# Substitutions in a minibinder against desulfoferrodoxin

The target is desulfoferrodoxin from Clostridium.

Target sequence: MNNDLSIYVSKNSGTAVLLLQGNGTDLTCGSEPMAKIVANTTDAAQEKHVPHITKNGNNIDVSVGSVEHPMTPEHFIEWIILVSGDRLEMAKLTPDMKPRAQFHNVTSGTVYAYCNLHSLWKADI

Starting binder sequence: QNPLWYLEDDDDPLEIRFDEEDDEAYFRFGDSMVLAVPGVVEVSEPEIDENDDGNLVVTVTVRLTSGRSWTLRQEIPQ

Predicted complex (target, then binder):
Amino acid sequence: MNNDLSIYVSKNSGTAVLLLQGNGTDLTCGSEPMAKIVANTTDAAQEKHVPHITKNGNNIDVSVGSVEHPMTPEHFIEWIILVSGDRLEMAKLTPDMKPRAQFHNVTSGTVYAYCNLHSLWKADI
Amino acid sequence: QNPLWYLEDDDDPLEIRFDEEDDEAYFRFGDSMVLAVPGVVEVSEPEIDENDDGNLVVTVTVRLTSGRSWTLRQEIPQ
């Protein structure tokens, strides 16, 4: 039934919550209500943030983005998530890594990437 | 009462928590990401493997009160 993932963030803590079911109107971090973030709405370089997806047989190769995003402790892609049907797959990234991931046996779905400074971005496969 | 189970890895410890009072599961990925799964009726024991790149791959299946199941998979770099 629910085809969309909902992601909420706390501006004070930087905590992000991804919700698989229900809605997040009651989500708080401490006493702070969490705010829903919407992919592809931040005013920042799209070519460095929108996931760039390349099909490779039954797999996909993802880089963030078509121009490589910085990966420093202060400014990096924290994670890349695939959502396809009932599958959710996460690639956790650290600043000493490239902003890339590969997901296997997937032909359709949505890929999300989160930048610690410029928030959420997505692309369809 | 609540079956709390944890997966810890010294390099990148996972914390998976099932809260019986709220029927919620939480998957913590470092300090900044929490995956919240409200309305959970079943959480599988984590399956941990290693792919050809030497990264750990953790897979958990959750089943929700809606009847929907999700397969949650995380690849952890080393």

All structures and binding effects described here are computed predictions, and none has been measured.

## p.Ala36Thr + p.Arg68Gln

Binder Ala36 makes a backbone hydrogen bond with target Leu18. Binder Arg68 forms a salt bridge with target Asp86 and hydrogen-bonds to the Gly85 backbone. Suppose they become threonine and glutamine: what happens to binding?

Prediction: It probably weakens.

No reliable bound arrangement emerges. Glutamine cannot keep the salt bridge, which may matter, but the two effects cannot be separated. The starting design stays.

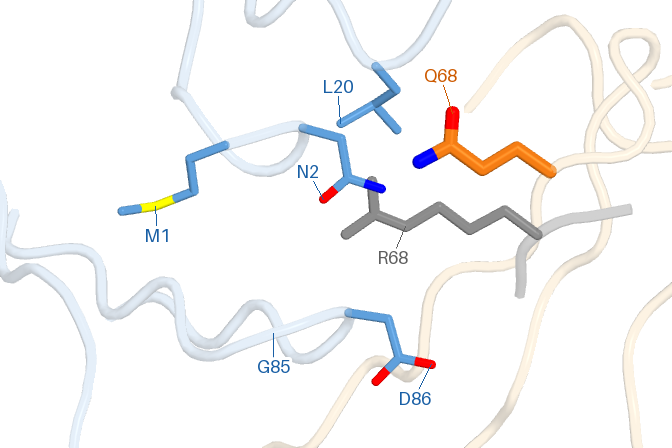
The p.Arg68Gln site, with the old side chain gray, the new one orange, and target residues including Leu20, Gly85 and Asp86 blue. Only one of the repeated predictions is pictured each time, with dashes for its possible hydrogen bonds; the text goes by what most predictions agree on, which may be fewer bonds.

## p.Leu35Ala

Binder Leu35, in strand 4, rests against target Leu18 and Leu20. What verdict would you give trimming it to alanine?

Prediction: Favourable; modelled binding goes up.

Alanine only grazes target Leu18, while binder Phe29 gains contact with target Leu88. Leucine may fit awkwardly here, so that removing it lets its neighbours settle. Ala35 is carried forward.

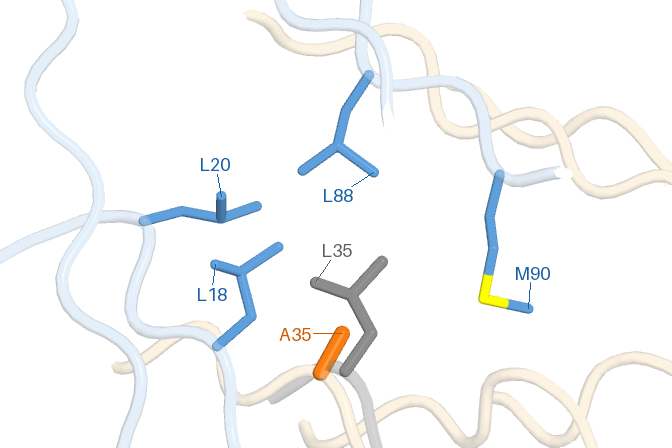
The p.Leu35Ala site beside target Leu18, Leu20, Leu88 and Met90.

## p.Ser32Met + p.Thr65Ile

Binder Ser32, in strand 4, brushes target Ala16 and Lys92, and binder loop residue Thr65 hydrogen-bonds to target Gln21. What do methionine and isoleucine do to affinity?

Prediction: They are expected to raise it.

Met32 lies against target Ile7, Ala16, Leu18 and Trp79, whereas Ile65 gives up the hydrogen bond and scarcely reaches Gln21. Covering that hydrophobic patch plausibly outweighs the loss, though neither substitution is tested alone. Both are kept.

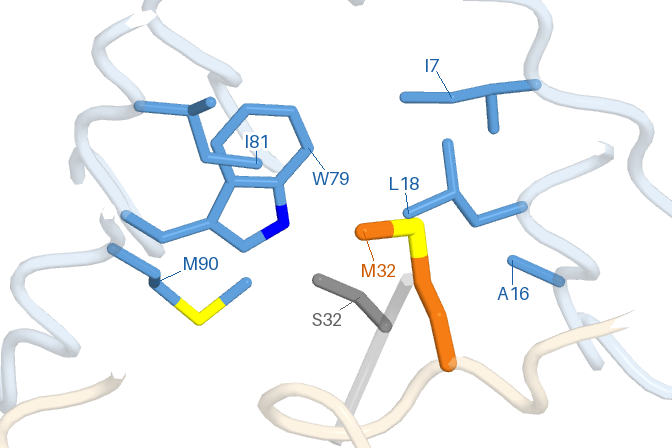
The p.Ser32Met site near target Ile7, Ala16, Leu18 and Trp79, with the old binder overlaid on the new pose.

## p.Met32Asn + p.Met33Pro + p.Ala35Ile

Binder Met32 covers that patch. The backbone of binder Met33 pairs with target Ala16 and Leu18, and that of Ala35 with target Leu18 and Leu20. Is binding worse or better with asparagine, proline and isoleucine?

Prediction: Probably worse.

The binder shifts. Asn32 meets target Met90 and Lys92, Pro33 meets target Ala16, Leu18, Trp79 and Met90, and Ile35 meets target Leu20. Backbone pairing passes to binder Val34 and Ala36. Proline's missing amide hydrogen and asparagine's polarity could each contribute. The mutant is dropped.

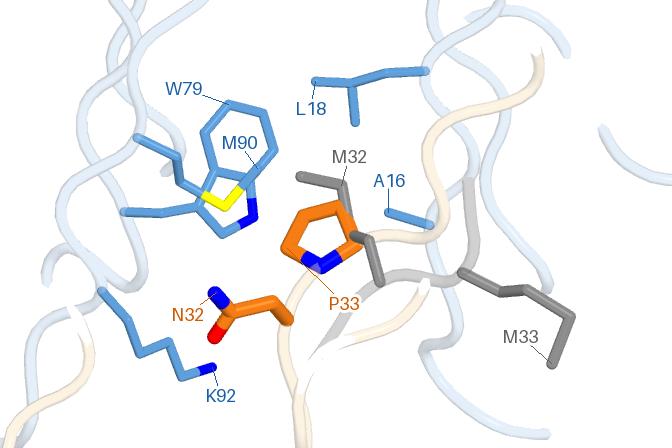
The p.Met32Asn + p.Met33Pro sites near target Ala16, Leu18, Trp79, Met90 and Lys92, with the old binder overlaid on the new pose.

## p.Asp22Thr

Binder Asp22 sits in a loop with no lasting target contact. Does threonine strengthen the binder's hold?

Prediction: No, computed binding gets weaker.

Thr22 also stays clear of the target. Binder Phe29 and Met32 lose some packing and Gln74 gains some, but nothing local explains the result. Asp22 stays.

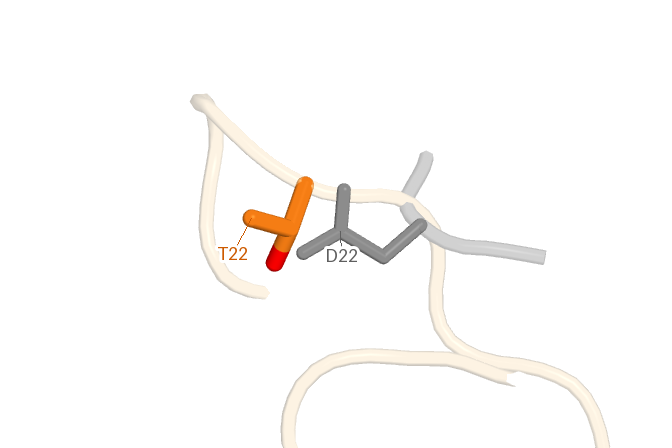
The p.Asp22Thr site, with no target residue near enough to draw.

## p.Ser69Asn + p.Leu72Gly

In binder strand 8, Ser69 grazes target Asp86 and Leu72 leans on target Leu88. After they become asparagine and glycine, how well does the binder bind?

Prediction: Probably far less well than before.

The mutant has no dependable placement on the target. Glycine removes a hydrophobic side chain and tends to destabilise strands, making it the likelier cause, though asparagine may contribute. Neither is kept.

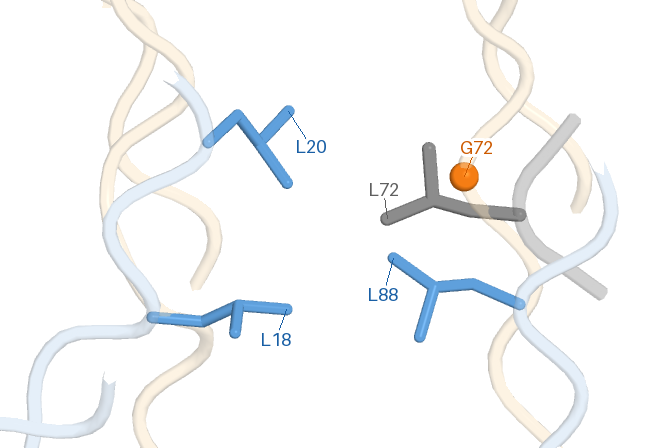
The p.Leu72Gly site near target Leu18, Leu20 and Leu88, with the mutant overlaid on the earlier pose.

## p.Ala35Ile + p.Thr61Asp

Binder Ala35 pairs through its backbone with target Leu18 and Leu20, while binder Thr61, in strand 7, has no persistent target contact. Suppose isoleucine and aspartate are introduced: what happens to binding?

Prediction: It likely improves.

Ile35 keeps the pairing and adds packing against target Val17, Leu19 and Leu27, while Asp61 stays off the interface. Isoleucine's branched, strand-favouring shape may suit this position better than the original leucine, although its effect is never isolated. Both join the best design so far.

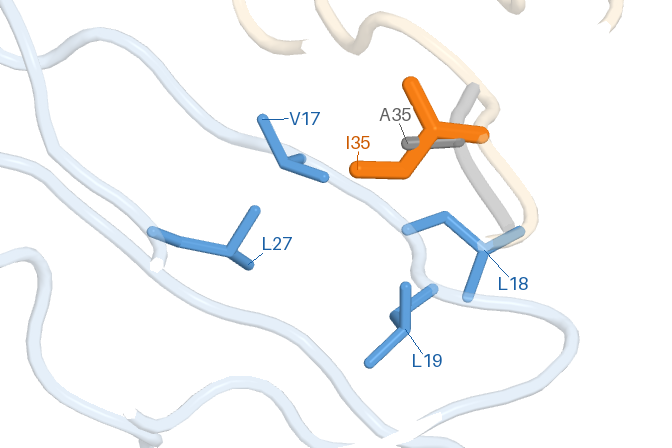
The p.Ala35Ile site beside target Val17, Leu18, Leu19 and Leu27.

## p.Val34Ile

Binder Val34, in strand 4, sits against target Leu18 and Leu20. What verdict would you give isoleucine, one carbon larger?

Prediction: Unfavourable; modelled binding goes down.

Ile34 touches the same leucines, and binder Phe29 loses contact with target Leu18. The extra carbon may crowd its neighbours without reaching anything new. Val34 stays.

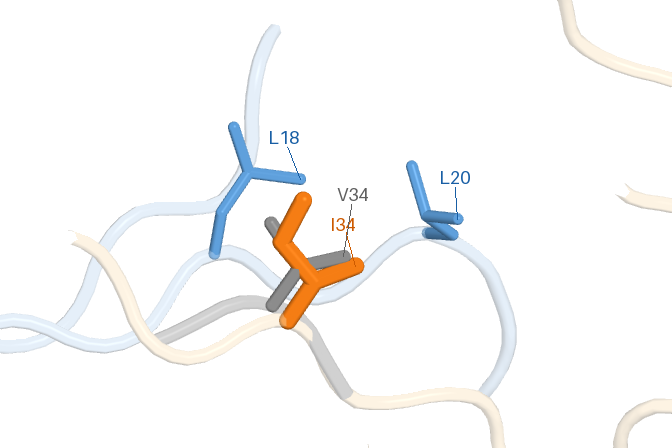
The p.Val34Ile site beside target Leu18 and Leu20.

## p.Phe29Leu + p.Leu72Ile + p.Gln74Leu

Binder Phe29, in strand 3, spans target Leu18, Leu88, Glu89 and Met90. Binder Leu72 touches target Leu20 and Leu88, and binder Gln74 skims target Met90. What does this triple substitution do to affinity?

Prediction: It raises the computed affinity.

The pose shifts, placing Leu29 against target Met90 and Lys92, Ile72 against target Leu88, and Leu74 against Met90. Binder Asp12 gains a salt bridge to Lys92, and binder Asp31 and Met32 gain hydrogen bonds to target Thr15 and Ala16. Better seating around Met90 may explain the gain, which belongs to the group. All three are kept.

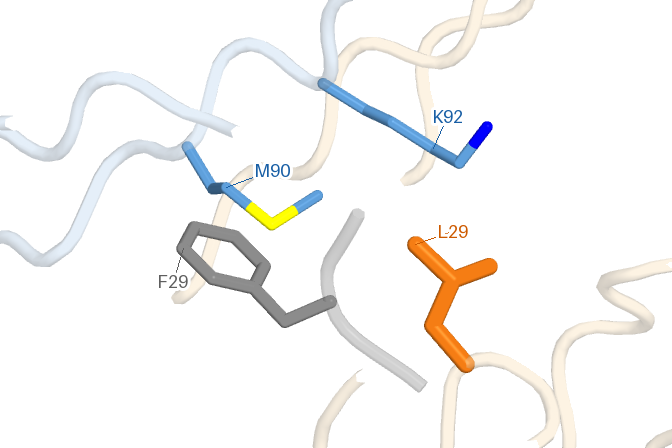
The p.Phe29Leu site near target Met90 and Lys92, with the old binder overlaid on the new pose.

## p.Leu74Ile

Binder Leu74, in strand 8, now presses on target Met90. Is binding worse or better with its isomer, isoleucine?

Prediction: Likely worse.

Ile74 hardly reaches Met90, and binder Arg68 and Trp70 lose contact with target Asp4. Leucine branches farther from the backbone, which probably puts its bulk nearer the methionine. Leu74 stays.

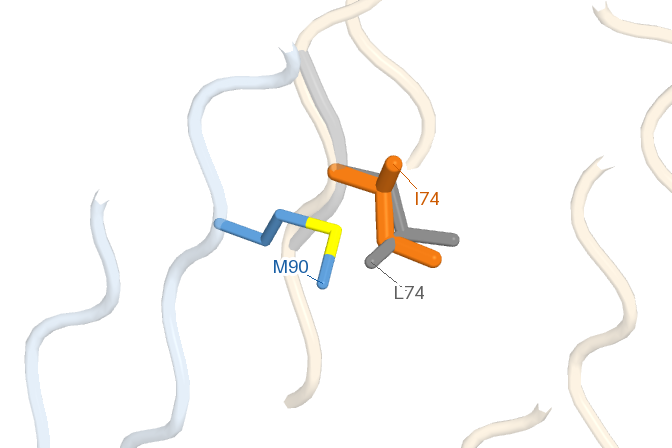
The p.Leu74Ile site beside target Met90.

## p.Arg73Ile

Binder Arg73, in strand 8, pairs with the backbone of target Leu88 and Met90, and lies along target Glu89, forming a salt bridge. Does isoleucine strengthen the hold?

Prediction: Yes, it is expected to strengthen binding.

The salt bridge goes, but Ile73 keeps the pairing and nestles against target Arg87 and Glu89. Binder Met32 also gains contact with target Glu78 and Trp79. Charged side chains have nonpolar stems, and covering these may be worth more than the ion pair. Ile73 is carried forward.

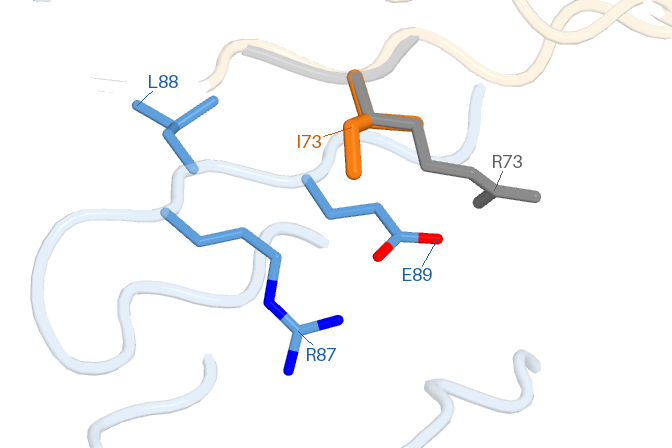
The p.Arg73Ile site beside target Arg87, Leu88 and Glu89.

## p.Met33Lys + p.Leu74Phe

Binder Met33 now sits among target Ala16, Leu18, Trp79 and Met90, and binder Leu74 also touches Met90. After they become lysine and phenylalanine, how well does the binder bind?

Prediction: Probably much less well than the best design so far.

The binder moves. Lys33 makes only backbone bonds, with target Ala16 and Leu18, while Phe74 still meets Met90. A charge is probably unwelcome in that hydrophobic cluster, though the ring's bulk may also matter. Both are dropped.

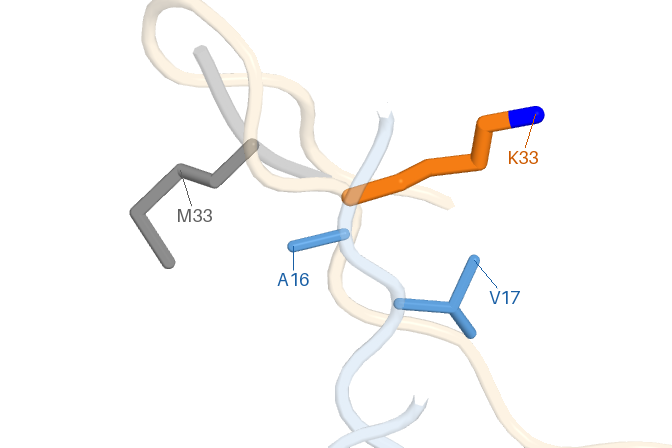
The p.Met33Lys site near target Ala16 and Val17, with the old binder overlaid on the new pose.

## p.Ser69Thr

Binder Ser69 makes only glancing contact with target Asp86. Suppose threonine takes its place: what happens to binding?

Prediction: Probably little change at all.

Thr69 touches Asp86 just as lightly, and a few contacts lost by binder Ile35 and Arg68 carry no clear cost. The position seems peripheral, and Ser69 stays.

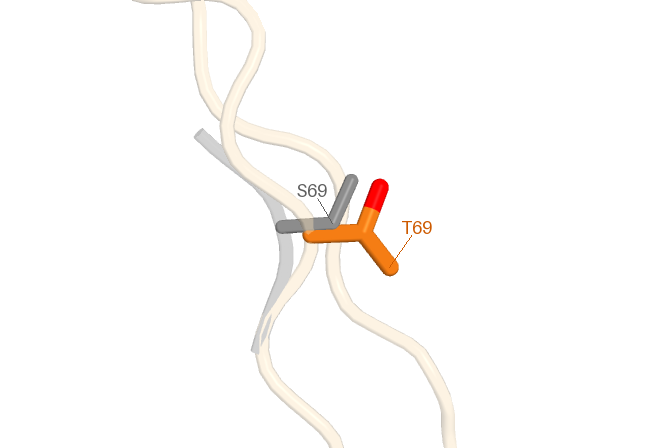
The p.Ser69Thr site, with no target residue near enough to draw.

## p.Pro38Asn + p.Leu64Ile + p.Ile73Val

Binder Pro38 rests on target Leu19 and Gln21, binder Leu64 on Gln21, and binder Ile73 on target Arg87 and Glu89. What verdict would you give asparagine, isoleucine and valine here?

Prediction: Unfavourable; computed binding falls.

Asn38 trades its packing for a backbone bond with target Leu20, Ile64 still meets Gln21, and Val73 no longer covers Arg87. Reduced packing at either 38 or 73 could be responsible. None is kept.

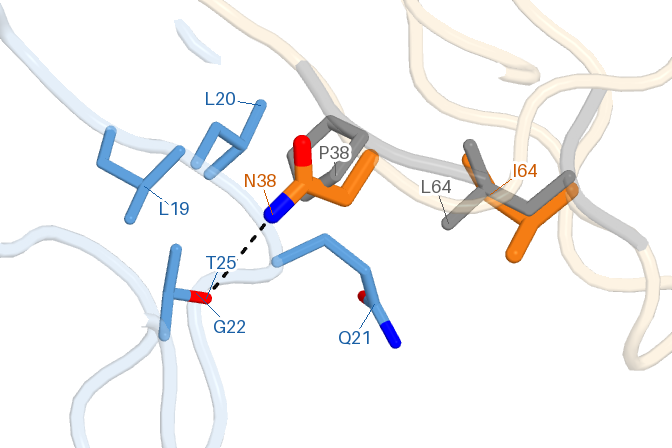
The p.Pro38Asn + p.Leu64Ile sites near target Leu19, Leu20 and Gln21.

## p.Trp70Asn

Binder Trp70, in strand 8, lies among target Asp4, Leu20, Gln21, Val83, Asp86, Arg87 and Leu88. What does asparagine do to affinity?

Prediction: It sharply lowers the expected affinity.

No convincing complex emerges. A small polar amide presumably cannot replace the broad indole ring, which bridges both target strands that the binder pairs with. Trp70 stays.

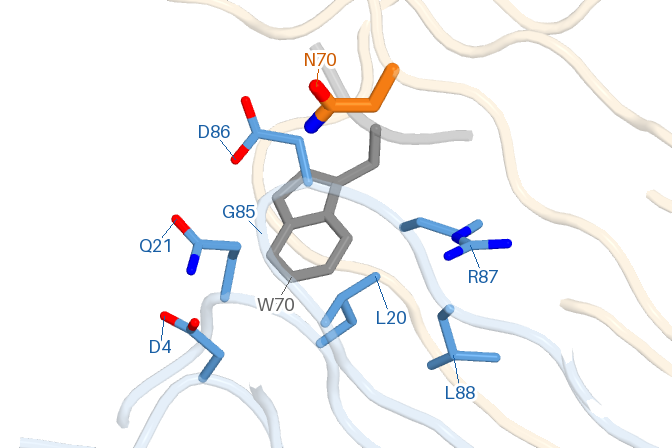
The p.Trp70Asn site near target Asp4, Leu20, Gln21 and Leu88, with the mutant overlaid on the earlier pose.

## p.Leu29Lys + p.Trp70His + p.Pro77Thr

Binder Leu29 touches target Met90, Trp70 fills the site just described, and binder loop residue Pro77 meets target Lys92 and Met97. Is binding worse or better with lysine, histidine and threonine?

Prediction: Probably far worse.

The bound arrangement is again uncertain. Losing tryptophan may be enough, as the previous mutant suggests, but a charge beside Met90 or the loss of proline could add to it. All three are dropped.

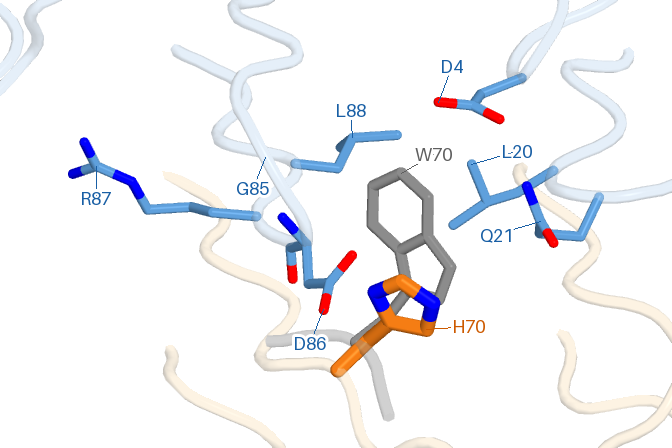
The p.Trp70His site near target Leu20, Asp86, Arg87 and Leu88, with the mutant overlaid on the earlier pose.

## p.Arg28Asn + p.Leu29Tyr

In binder strand 3, Arg28 brushes target Thr15 and Leu29 rests on target Met90. After they become asparagine and tyrosine, how well does the binder bind?

Prediction: Probably far less well than before.

Asn28 has no lasting target contact, and Tyr29 lies against target Lys92 instead of Met90. Binder Asp12 loses its salt bridge to that lysine. The ring may displace the ion pair, although tyrosine is not tested alone. Neither is kept.

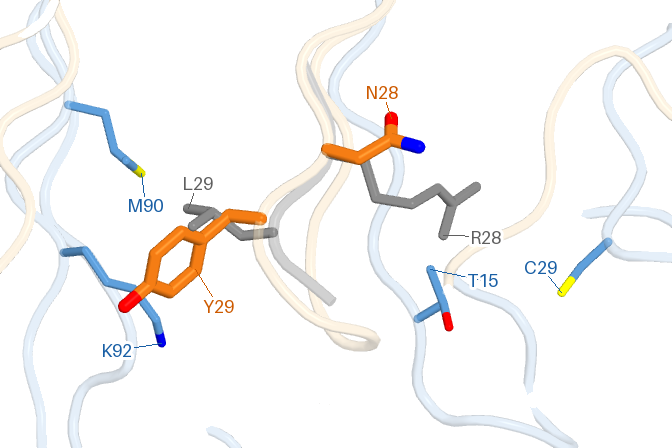
The p.Arg28Asn + p.Leu29Tyr sites near target Thr15, Cys29, Met90 and Lys92.

## What the target wants from a binder

The best design overall carries p.Phe29Leu + p.Ser32Met + p.Leu35Ile + p.Thr61Asp + p.Thr65Ile + p.Leu72Ile + p.Arg73Ile + p.Gln74Leu, and is predicted to bind far better than the start.

Final sequence: QNPLWYLEDDDDPLEIRFDEEDDEAYFRLGDMMVIAVPGVVEVSEPEIDENDDGNLVVTVDVRLISGRSWTIILEIPQ

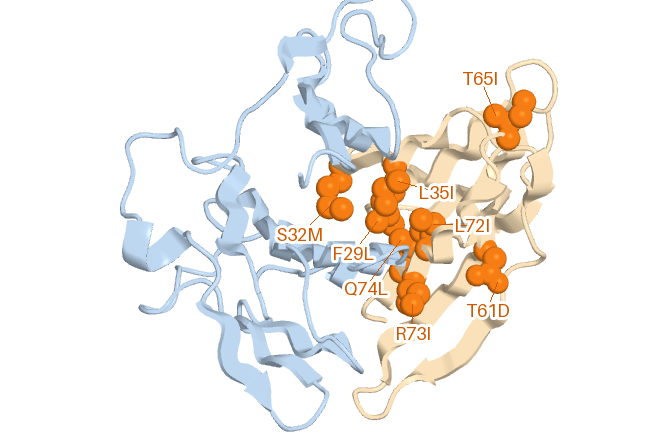
The final complex, with the target pale blue, the binder pale orange, and side chains that differ from the start as orange spheres.

The predictions favour two stretches of backbone pairing: binder residues 32, 34 and 36 with target Ala16 to Leu20, and binder residues 71, 73 and 75 with target Asp86 to Lys92.

Around these they favour well-fitted hydrophobic side chains. Single substitutions support binder Trp70 against target Leu20, Val83 and Leu88, Ile73 across target Arg87 and Glu89, Leu74 on target Met90, and a compact Val34. Combined substitutions suggest methionines at binder positions 32 and 33 near target Trp79, leucine at 29, isoleucine at 35 and proline at 38. The modelled interface also holds salt bridges from binder Asp12 to target Lys92, and from binder Arg68 to target Asp4 and Asp86.

The predictions argue against shrinking binder Trp70, placing isoleucine at 34 or 74, and, for unclear reasons, threonine at 22. Less certainly, they disfavour proline at 33, glycine at 72, lysine at 29 or 33, and tyrosine at 29. Shape appears to count alongside hydrophobicity, since even exchanging leucine for its isomer lowers predicted binding.